# Designing a minibinder against XapR

XapR is a bacterial DNA-binding transcriptional activator, and the binder is a 66-residue helical miniprotein.

Target sequence: MERVHRIDLKLLRYFLAVAEELHFGRAAARLNMSQPPLSIHVKELENQLGTPLFVRHSRSVALTHAGKILMEESRRLLFSANQAFAARGTDRTR

Starting binder: SAELQKRLRLIYGRALAEDDEVSEKSIAFVRRQLAALDPDDREARAELRRFLRIVEAKVEARRRAQ

Structure prediction before any mutation:
């Protein structure tokens, strides 16, 4: 319900970790978390979008076209957000 | 932040507009993003509305090919 109207930066960071590693296990290790919750969050994002972001085979993971576009745009956005540290205030930790 | 949310909505809309594998869920998603934009932000709304029309057309085209 509420996840339909708000897209968290955390979901985007999870997506990017998988997009960069092309491997859910390695991405989970990088994020210091277990694989099942990572996989669930990425699937949730795909379900919200109504399109897959990854092609998952038994031995490999690849980006879909939508996944490639999202990766490029997300990197740009997250880089811009990090550069704006001084304007962020003291709301919360990442 | 409101600016960050706006940029995220446009990024997702663009990704779907360029995707050939969009679905009825994709239409619903973009419509929700458009509804969540500041009604006075005419440029962002126009851009997301353009993405919505593209996604709708792709889904309709797939329906007709079936």
């Amino acid at each position: 319900m509420e996840r339909v109207h708000r897209i968290d930066l955390k979901l985007l960071r999870y997506f990017l970790a998988v997009a960069e590693e092309l491997h859910f296990g390695r991405a989970a290790a990088r994020l210091n978390m277990s694989q099942p919750p990572l996989s669930i969050h990425v699937k949730e994002l795909e379900n919200q979008l109504g399109t897959p972001l990854f092609v998952r085979h038994s031995r490999s993971v690849a980006l879909t076209h939508a996944g490639k576009i999202l990766m490029e745009e997300s990197r740009r956005l997250l880089f811009s957000a990090n550069q704006a540290f001084a304007a962020r205030g003291t709301d919360r930790t990442r | 932040s409101a600016e960050l949310q706006k940029r995220l909505r446009l990024i997702y809309g663009r990704a779907l507009a360029e995707d050939d594998e969009v679905s009825e869920k994709s239409i619903a998603f973009v419509r929700r993003q458009l509804a969540a934009l500041d009604p006075d932000d005419r440029e962002a709304r126009a851009e997301l509305r353009r993405f919505l029309r593209i996604v709708e057309a792709k889904v309709e085209a797939r329906r007709r090919a079936q």

The site on XapR combines hydrophobic side chains, including Ile7, Leu9, Leu12, Leu45, Leu49, Ile69, Leu70 and Leu77, with polar groups such as Glu73 and the loop from Gly50 to Pro52. The binder meets it with helix 1, helix 2 and the loop between them.

All structures and effects on binding here come from computer modelling, not from measurement. Each variant alters the binder and is compared with the reference, the best design up to that point.

## Variant 1: p.Arg14Pro

Problem: What happens when proline replaces Arg14 in the binder's first helix?

Solution: The variant ranks far worse. Arg14 only grazes target Glu73, yet with proline no reliable binding pose emerges. Proline lacks the backbone NH needed for helical hydrogen bonding, so it probably distorts the helix that carries much of the interface.

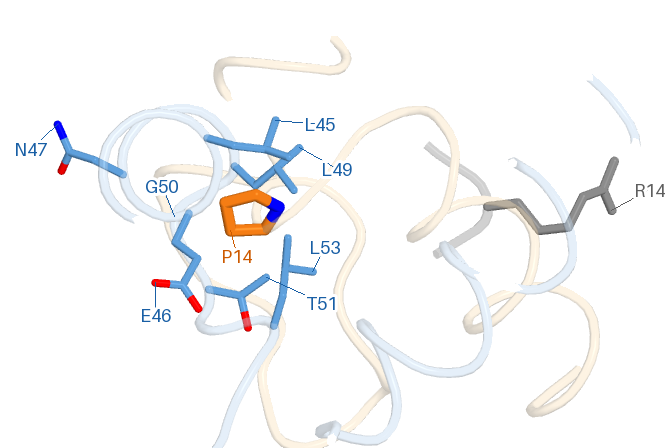
p.Arg14Pro is overlaid on the reference pose near target Leu49, Gly50 and Thr51, with the old side chain gray, the new one orange and target residues blue. Here and below, any dashes link polar atoms that lie close in one sampled model; a bond that most other predictions lack is treated as absent in the text.

## Variant 2: p.Leu16Phe

Problem: How does phenylalanine compare with the binder's Leu16, also in helix 1?

Solution: It ranks far worse. Leucine rests against target Leu49 and Thr51, whereas the variant cannot be placed with confidence. Both side chains are hydrophobic, so the likely trouble is the size and rigidity of the ring.

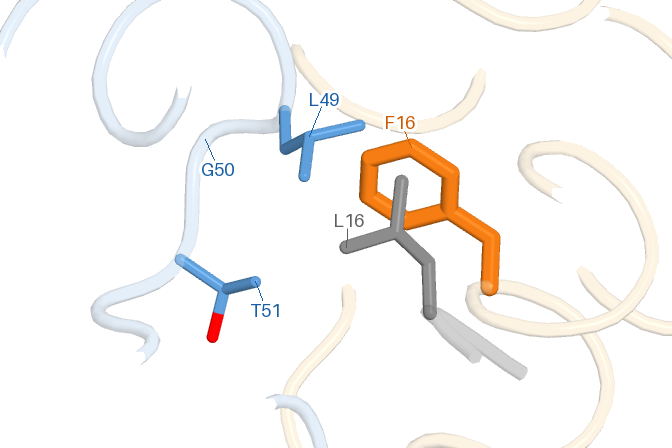
p.Leu16Phe is shown beside target Leu49, Gly50 and Thr51.

## Variant 3: p.Ala15Glu

Problem: What does glutamate do in place of the binder's Ala15 in helix 1?

Solution: The design ranks far worse. Alanine's methyl group lies against target Ile69, and glutamate leaves the model without a dependable pose. A longer, charged side chain probably finds neither room nor a polar partner there.

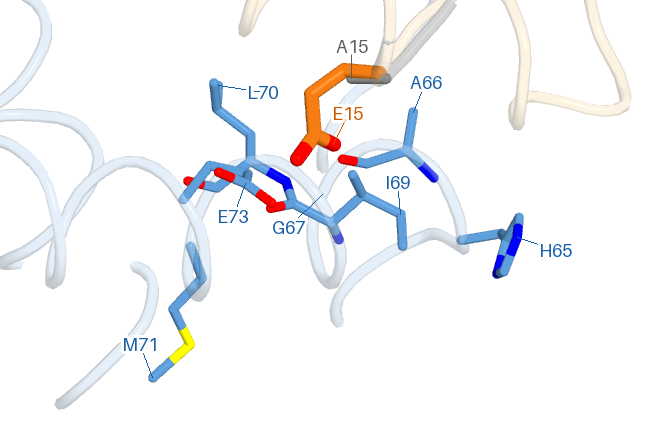
p.Ala15Glu is overlaid on the reference pose near target Ala66, Ile69 and Leu70.

## Variant 4: p.Ile11Arg

Problem: How does the binder fare with arginine at position 11 of helix 1?

Solution: This change ranks far worse. Isoleucine touches target Glu73 and Leu77. Arginine could in principle pair with the glutamate, but no convincing complex forms, suggesting that the position needs compact, nonpolar packing.

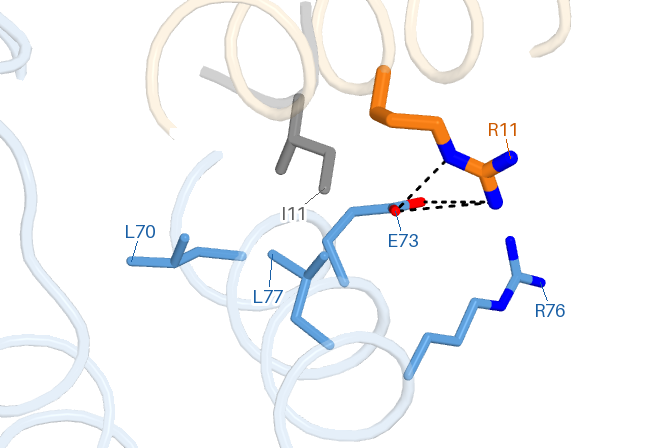
p.Ile11Arg is shown with target Leu70, Glu73, Arg76 and Leu77.

## Variant 5: p.Glu21Met

Problem: What follows from exchanging the binder's loop residue Glu21 for methionine?

Solution: The variant ranks far better and becomes the reference. Glutamate hardly reaches target Gly50 and Thr51, while Met21 hydrogen-bonds to Thr51 through its own backbone. Binder Leu8 and Arg9 also gain packing on target Ile7, although binder Leu4 loses target Leu9. Since the new bond does not use the side chain, methionine may help indirectly, letting the loop settle closer once the charge is gone.

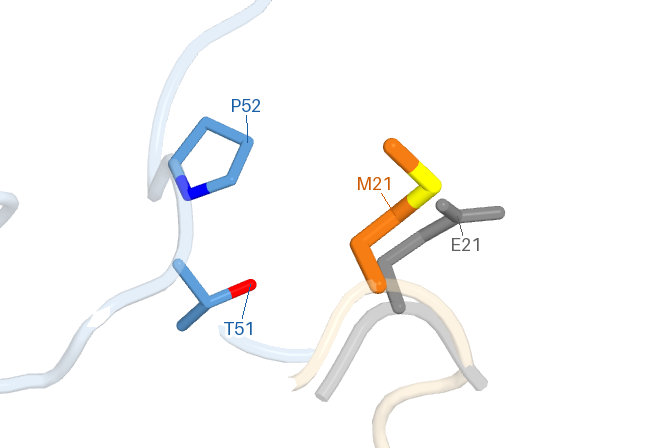
p.Glu21Met is shown next to target Thr51 and Pro52.

## Variant 6: p.Ala15Pro

Problem: With Met21 in place, what is the effect of proline at binder position 15?

Solution: The result ranks far worse. Ala15 now nestles against target Ile69 and Leu70, and with proline the pose becomes uncertain. Proline probably bends the helix where it passes close to the target. Together with the glutamate result, this suggests a need for a small, helix-friendly residue.

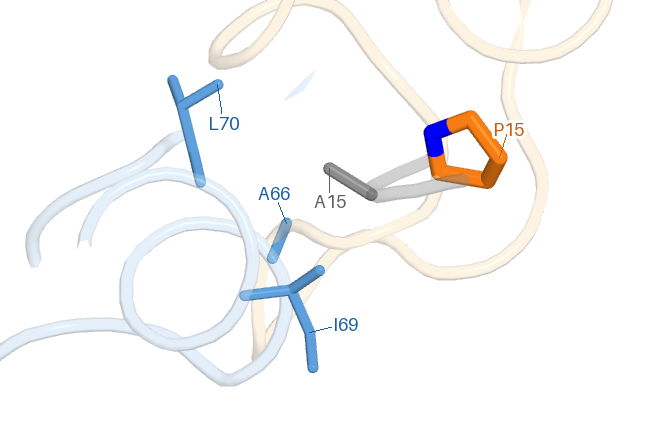
p.Ala15Pro is overlaid on the reference pose beside target Ala66, Ile69 and Leu70.

## Variant 7: p.Leu8Phe

Problem: How does an aromatic ring at position 8 of the binder's first helix perform?

Solution: Phenylalanine ranks far worse. It keeps leucine's contacts with target Leu9 and Leu77 and adds Asp8 and Leu12, but gives up Ile7. Binder Arg9 also loses target Ile7, and the backbone bond from binder Met21 to target Thr51 disappears. The ring may shift the whole binder, undoing the contacts that came with Met21.

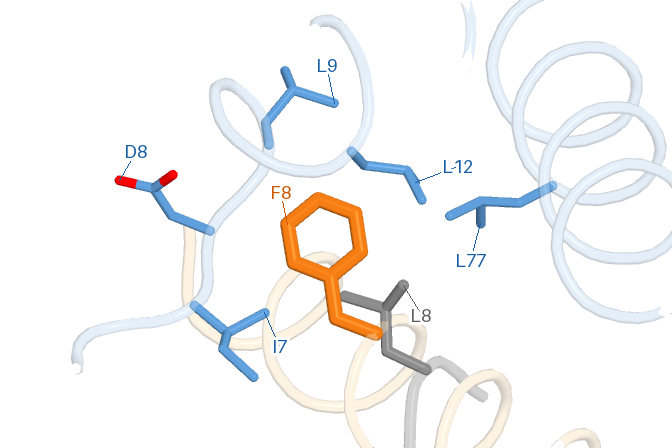
p.Leu8Phe is shown among target Ile7, Asp8, Leu9, Leu12 and Leu77.

## Variant 8: p.Asp19Ser

Problem: What comes of replacing the binder's loop residue Asp19 with serine?

Solution: Serine ranks better, and the new reference carries both Ser19 and Met21. Like aspartate, serine hydrogen-bonds to target Thr51, though the packing on target Ala66 is lost. The contacts alone do not explain the gain. A small, neutral hydroxyl may make the bond without the cost of partly burying a charge.

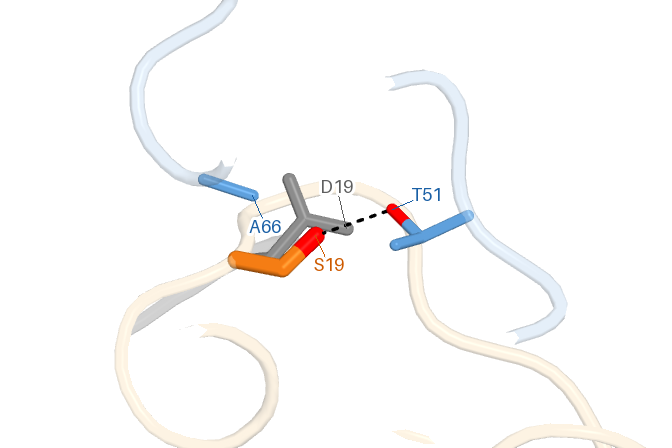
p.Asp19Ser is shown with target Thr51 and Ala66.

## Variant 9: p.Ser26Asn

Problem: How does asparagine compare with Ser26 in the binder's second helix?

Solution: The variant ranks far worse. Both residues hydrogen-bond to the backbone of target Leu49 and Gly50, but with asparagine, binder Ser23 loses its bond to the Gly50 backbone. The larger amide may crowd this close approach. That lost bond need not be the whole explanation.

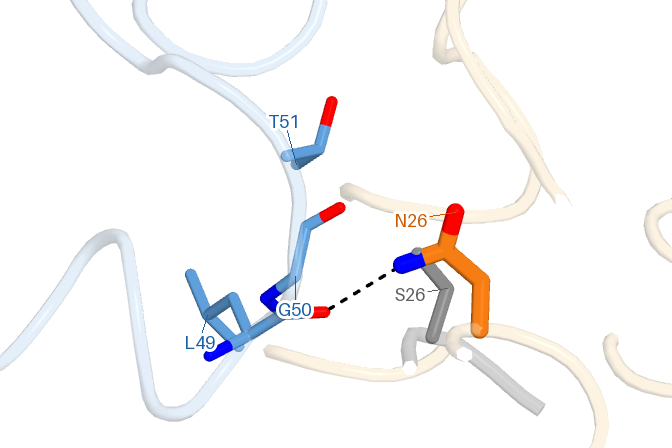
p.Ser26Asn is shown beside target Leu49, Gly50 and Thr51.

## Variant 10: p.Leu48Met

Problem: What does methionine do in place of Leu48 in the binder's third helix?

Solution: The ranking is about the same, so leucine stays. Neither residue makes lasting contact with XapR, and a conservative swap away from the interface plausibly matters little.

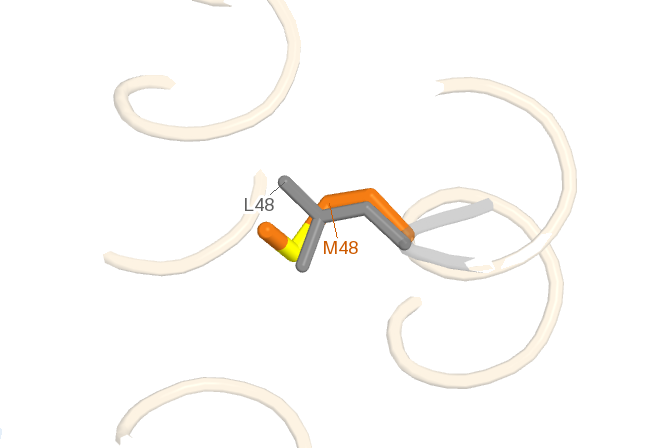
p.Leu48Met is shown with no target residue near enough to draw.

## Variant 11: p.Arg7His

Problem: What happens when histidine replaces the binder's Arg7 in helix 1?

Solution: The variant ranks about level with the reference and is not kept. Either side chain leans on target Leu77, while binder Ile11 trades target Leu77 for Leu70. Arginine's length and charge appear dispensable here.

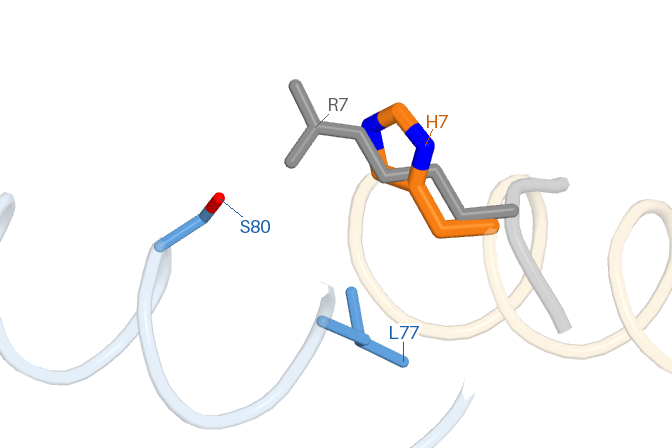
p.Arg7His is shown near target Leu77 and Ser80.

## Variant 12: p.Ser23Ala

Problem: How does the design respond to alanine at the binder's loop position 23?

Solution: Its rank is essentially unchanged, and serine remains. Alanine loses the hydrogen bond to the backbone of target Gly50 and merely brushes that residue, and binder Ala15 loses target Ile69. The bond thus seems expendable, which suggests that p.Ser26Asn suffers from something more, perhaps its bulk.

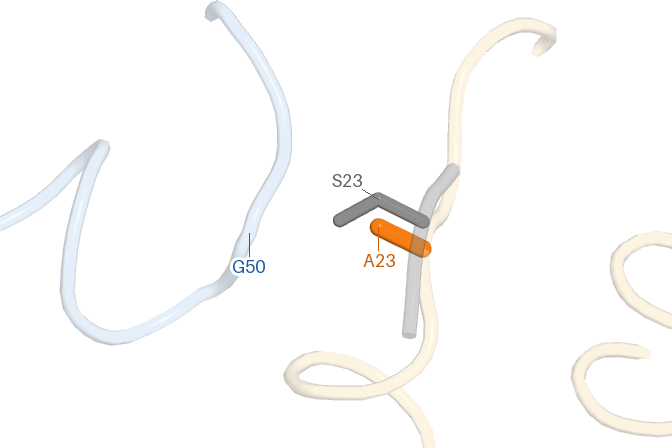
p.Ser23Ala is shown next to target Gly50.

## Variant 13: p.Glu18Met

Problem: What is the effect of methionine in place of Glu18 in the binder's first helix?

Solution: It ranks much like the reference and is set aside. Methionine lies against target Ile69 as glutamate does, while binder Arg14 loses its packing on target Ile69 and Glu73. The swap that helps at position 21 brings no evident gain here.

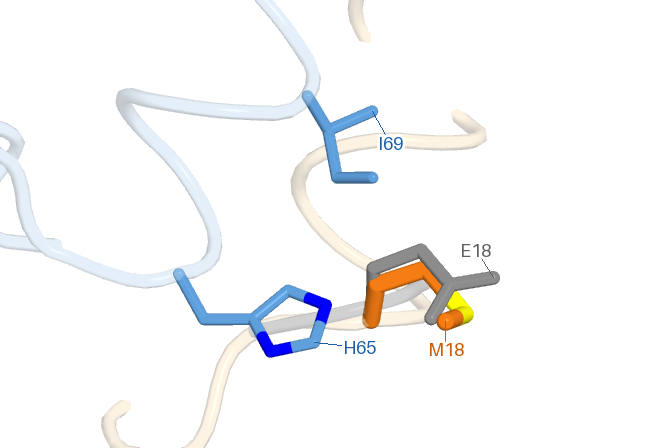
p.Glu18Met is shown with target His65 and Ile69.

## Variant 14: p.Glu18Ala

Problem: And how does alanine fare at the same binder position?

Solution: Again the ranking holds about steady, so Glu18 stays. Alanine gives up glutamate's packing and only skims target His65 and Ile69. With three dissimilar residues tolerated, this side chain probably contributes little.

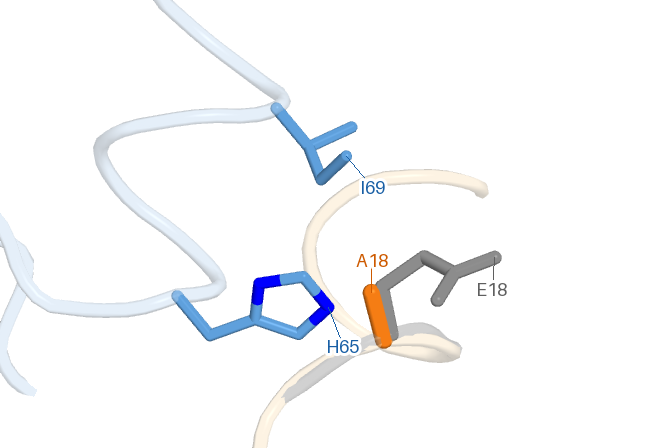
p.Glu18Ala is shown with target His65 and Ile69.

## Variant 15: p.Ile11Val

Problem: What happens when the binder's Ile11 is shortened to valine?

Solution: The two designs rank about equally, and isoleucine is retained. Valine still touches target Glu73 but no longer reaches Leu77. A compact, branched, nonpolar side chain apparently suffices.

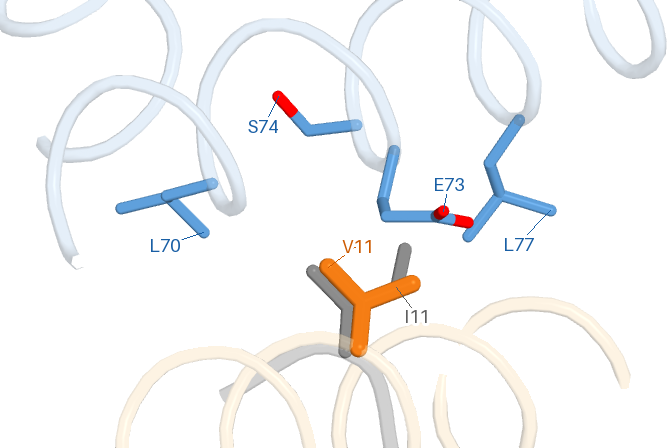
p.Ile11Val is shown facing target Leu70, Glu73, Ser74 and Leu77.

## Variant 16: p.Ile11Phe

Problem: What happens when the binder's Ile11 is enlarged to phenylalanine?

Solution: This variant ranks far worse. The ring keeps isoleucine's contacts with target Glu73 and Leu77, but binder Ala15 loses target Leu70. Phenylalanine may prop the helix away from the surface. A size limit would fit valine's tolerance and the poor showing of both larger residues.

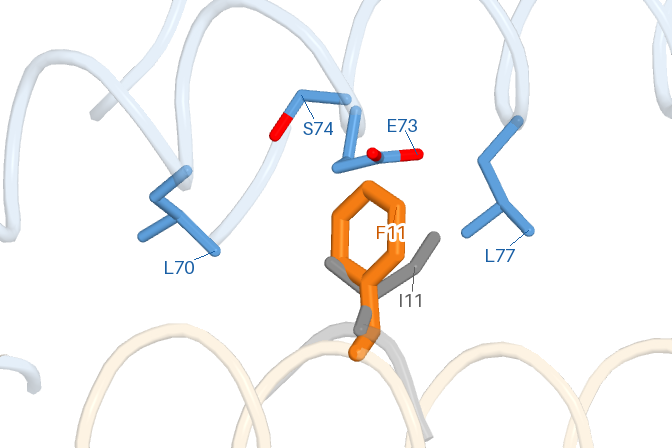
p.Ile11Phe is shown facing target Leu70, Glu73, Ser74 and Leu77.

## Variant 17: p.Gln5Lys

Problem: How does lysine compare with Gln5, near the start of the binder's first helix?

Solution: Lysine ranks about the same and is not adopted. Glutamine packs against target Arg6 and Ile7 and hydrogen-bonds to the Ile7 backbone, whereas lysine scarcely meets Ile7. Binder Arg9 loses its bond to the target His5 backbone and its packing on Ile7, and binder Ala15 loses target Ile69. A new hydrogen bond from binder Arg7 to target Ser80 may partly compensate.

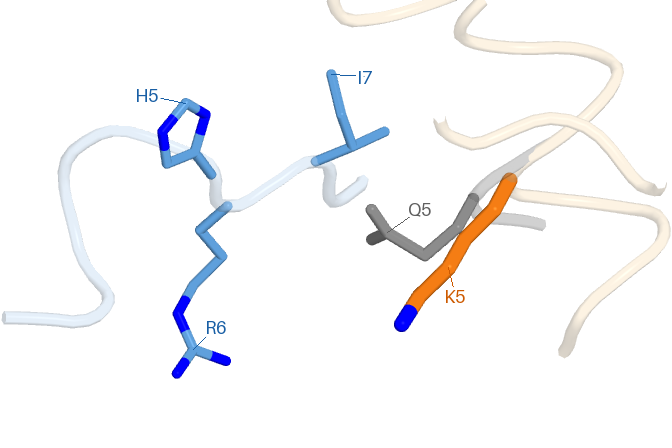
p.Gln5Lys is shown near target His5, Arg6 and Ile7.

## The resulting design

The best design is p.Asp19Ser/p.Glu21Met, which ranks far better than the start and has a confidently predicted interface.

Final binder: SAELQKRLRLIYGRALAESDMVSEKSIAFVRRQLAALDPDDREARAELRRFLRIVEAKVEARRRAQ

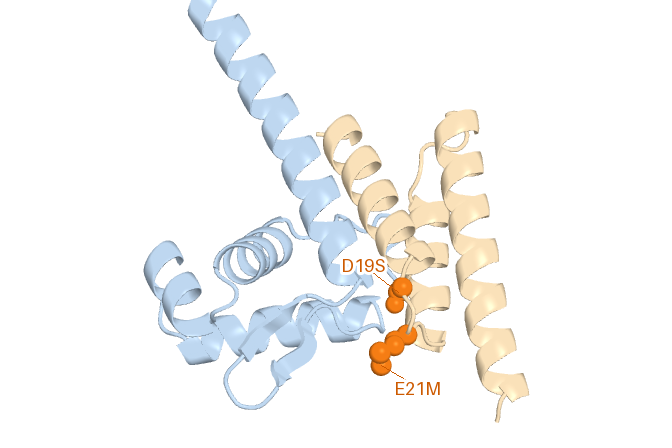
The final complex shows XapR in pale blue and the binder in pale orange, with the changed side chains, Ser19 and Met21, as orange spheres.

## What XapR wants from a binder

The predictions favor an unbroken first helix with closely fitting nonpolar side chains. The binder's Leu8 meets target Ile7, Leu9 and Leu77, its Ile11 (or valine) faces target Glu73, its Ala15 sits against target Ile69 and Leu70, and its Leu16 covers target Leu49 and Thr51. Binder Tyr12, never varied, spans target Ile7, Leu12, Leu45, Leu49 and Leu70.

Along the target's loop, the models prefer uncharged residues at binder positions 19 and 21. Ser19 hydrogen-bonds to target Thr51, and Met21 bonds to Thr51 through its backbone while resting on target Pro52 in the final complex. Binder position 26 is best left as a small serine bonding to the backbone of target Leu49 and Gly50.

Binder positions 5, 7, 18, 23 and 48 tolerate the changes tried. The predictions argue against proline at binder positions 14 and 15, phenylalanine at 8, 11 and 16, arginine at 11, glutamate at 15 and asparagine at 26.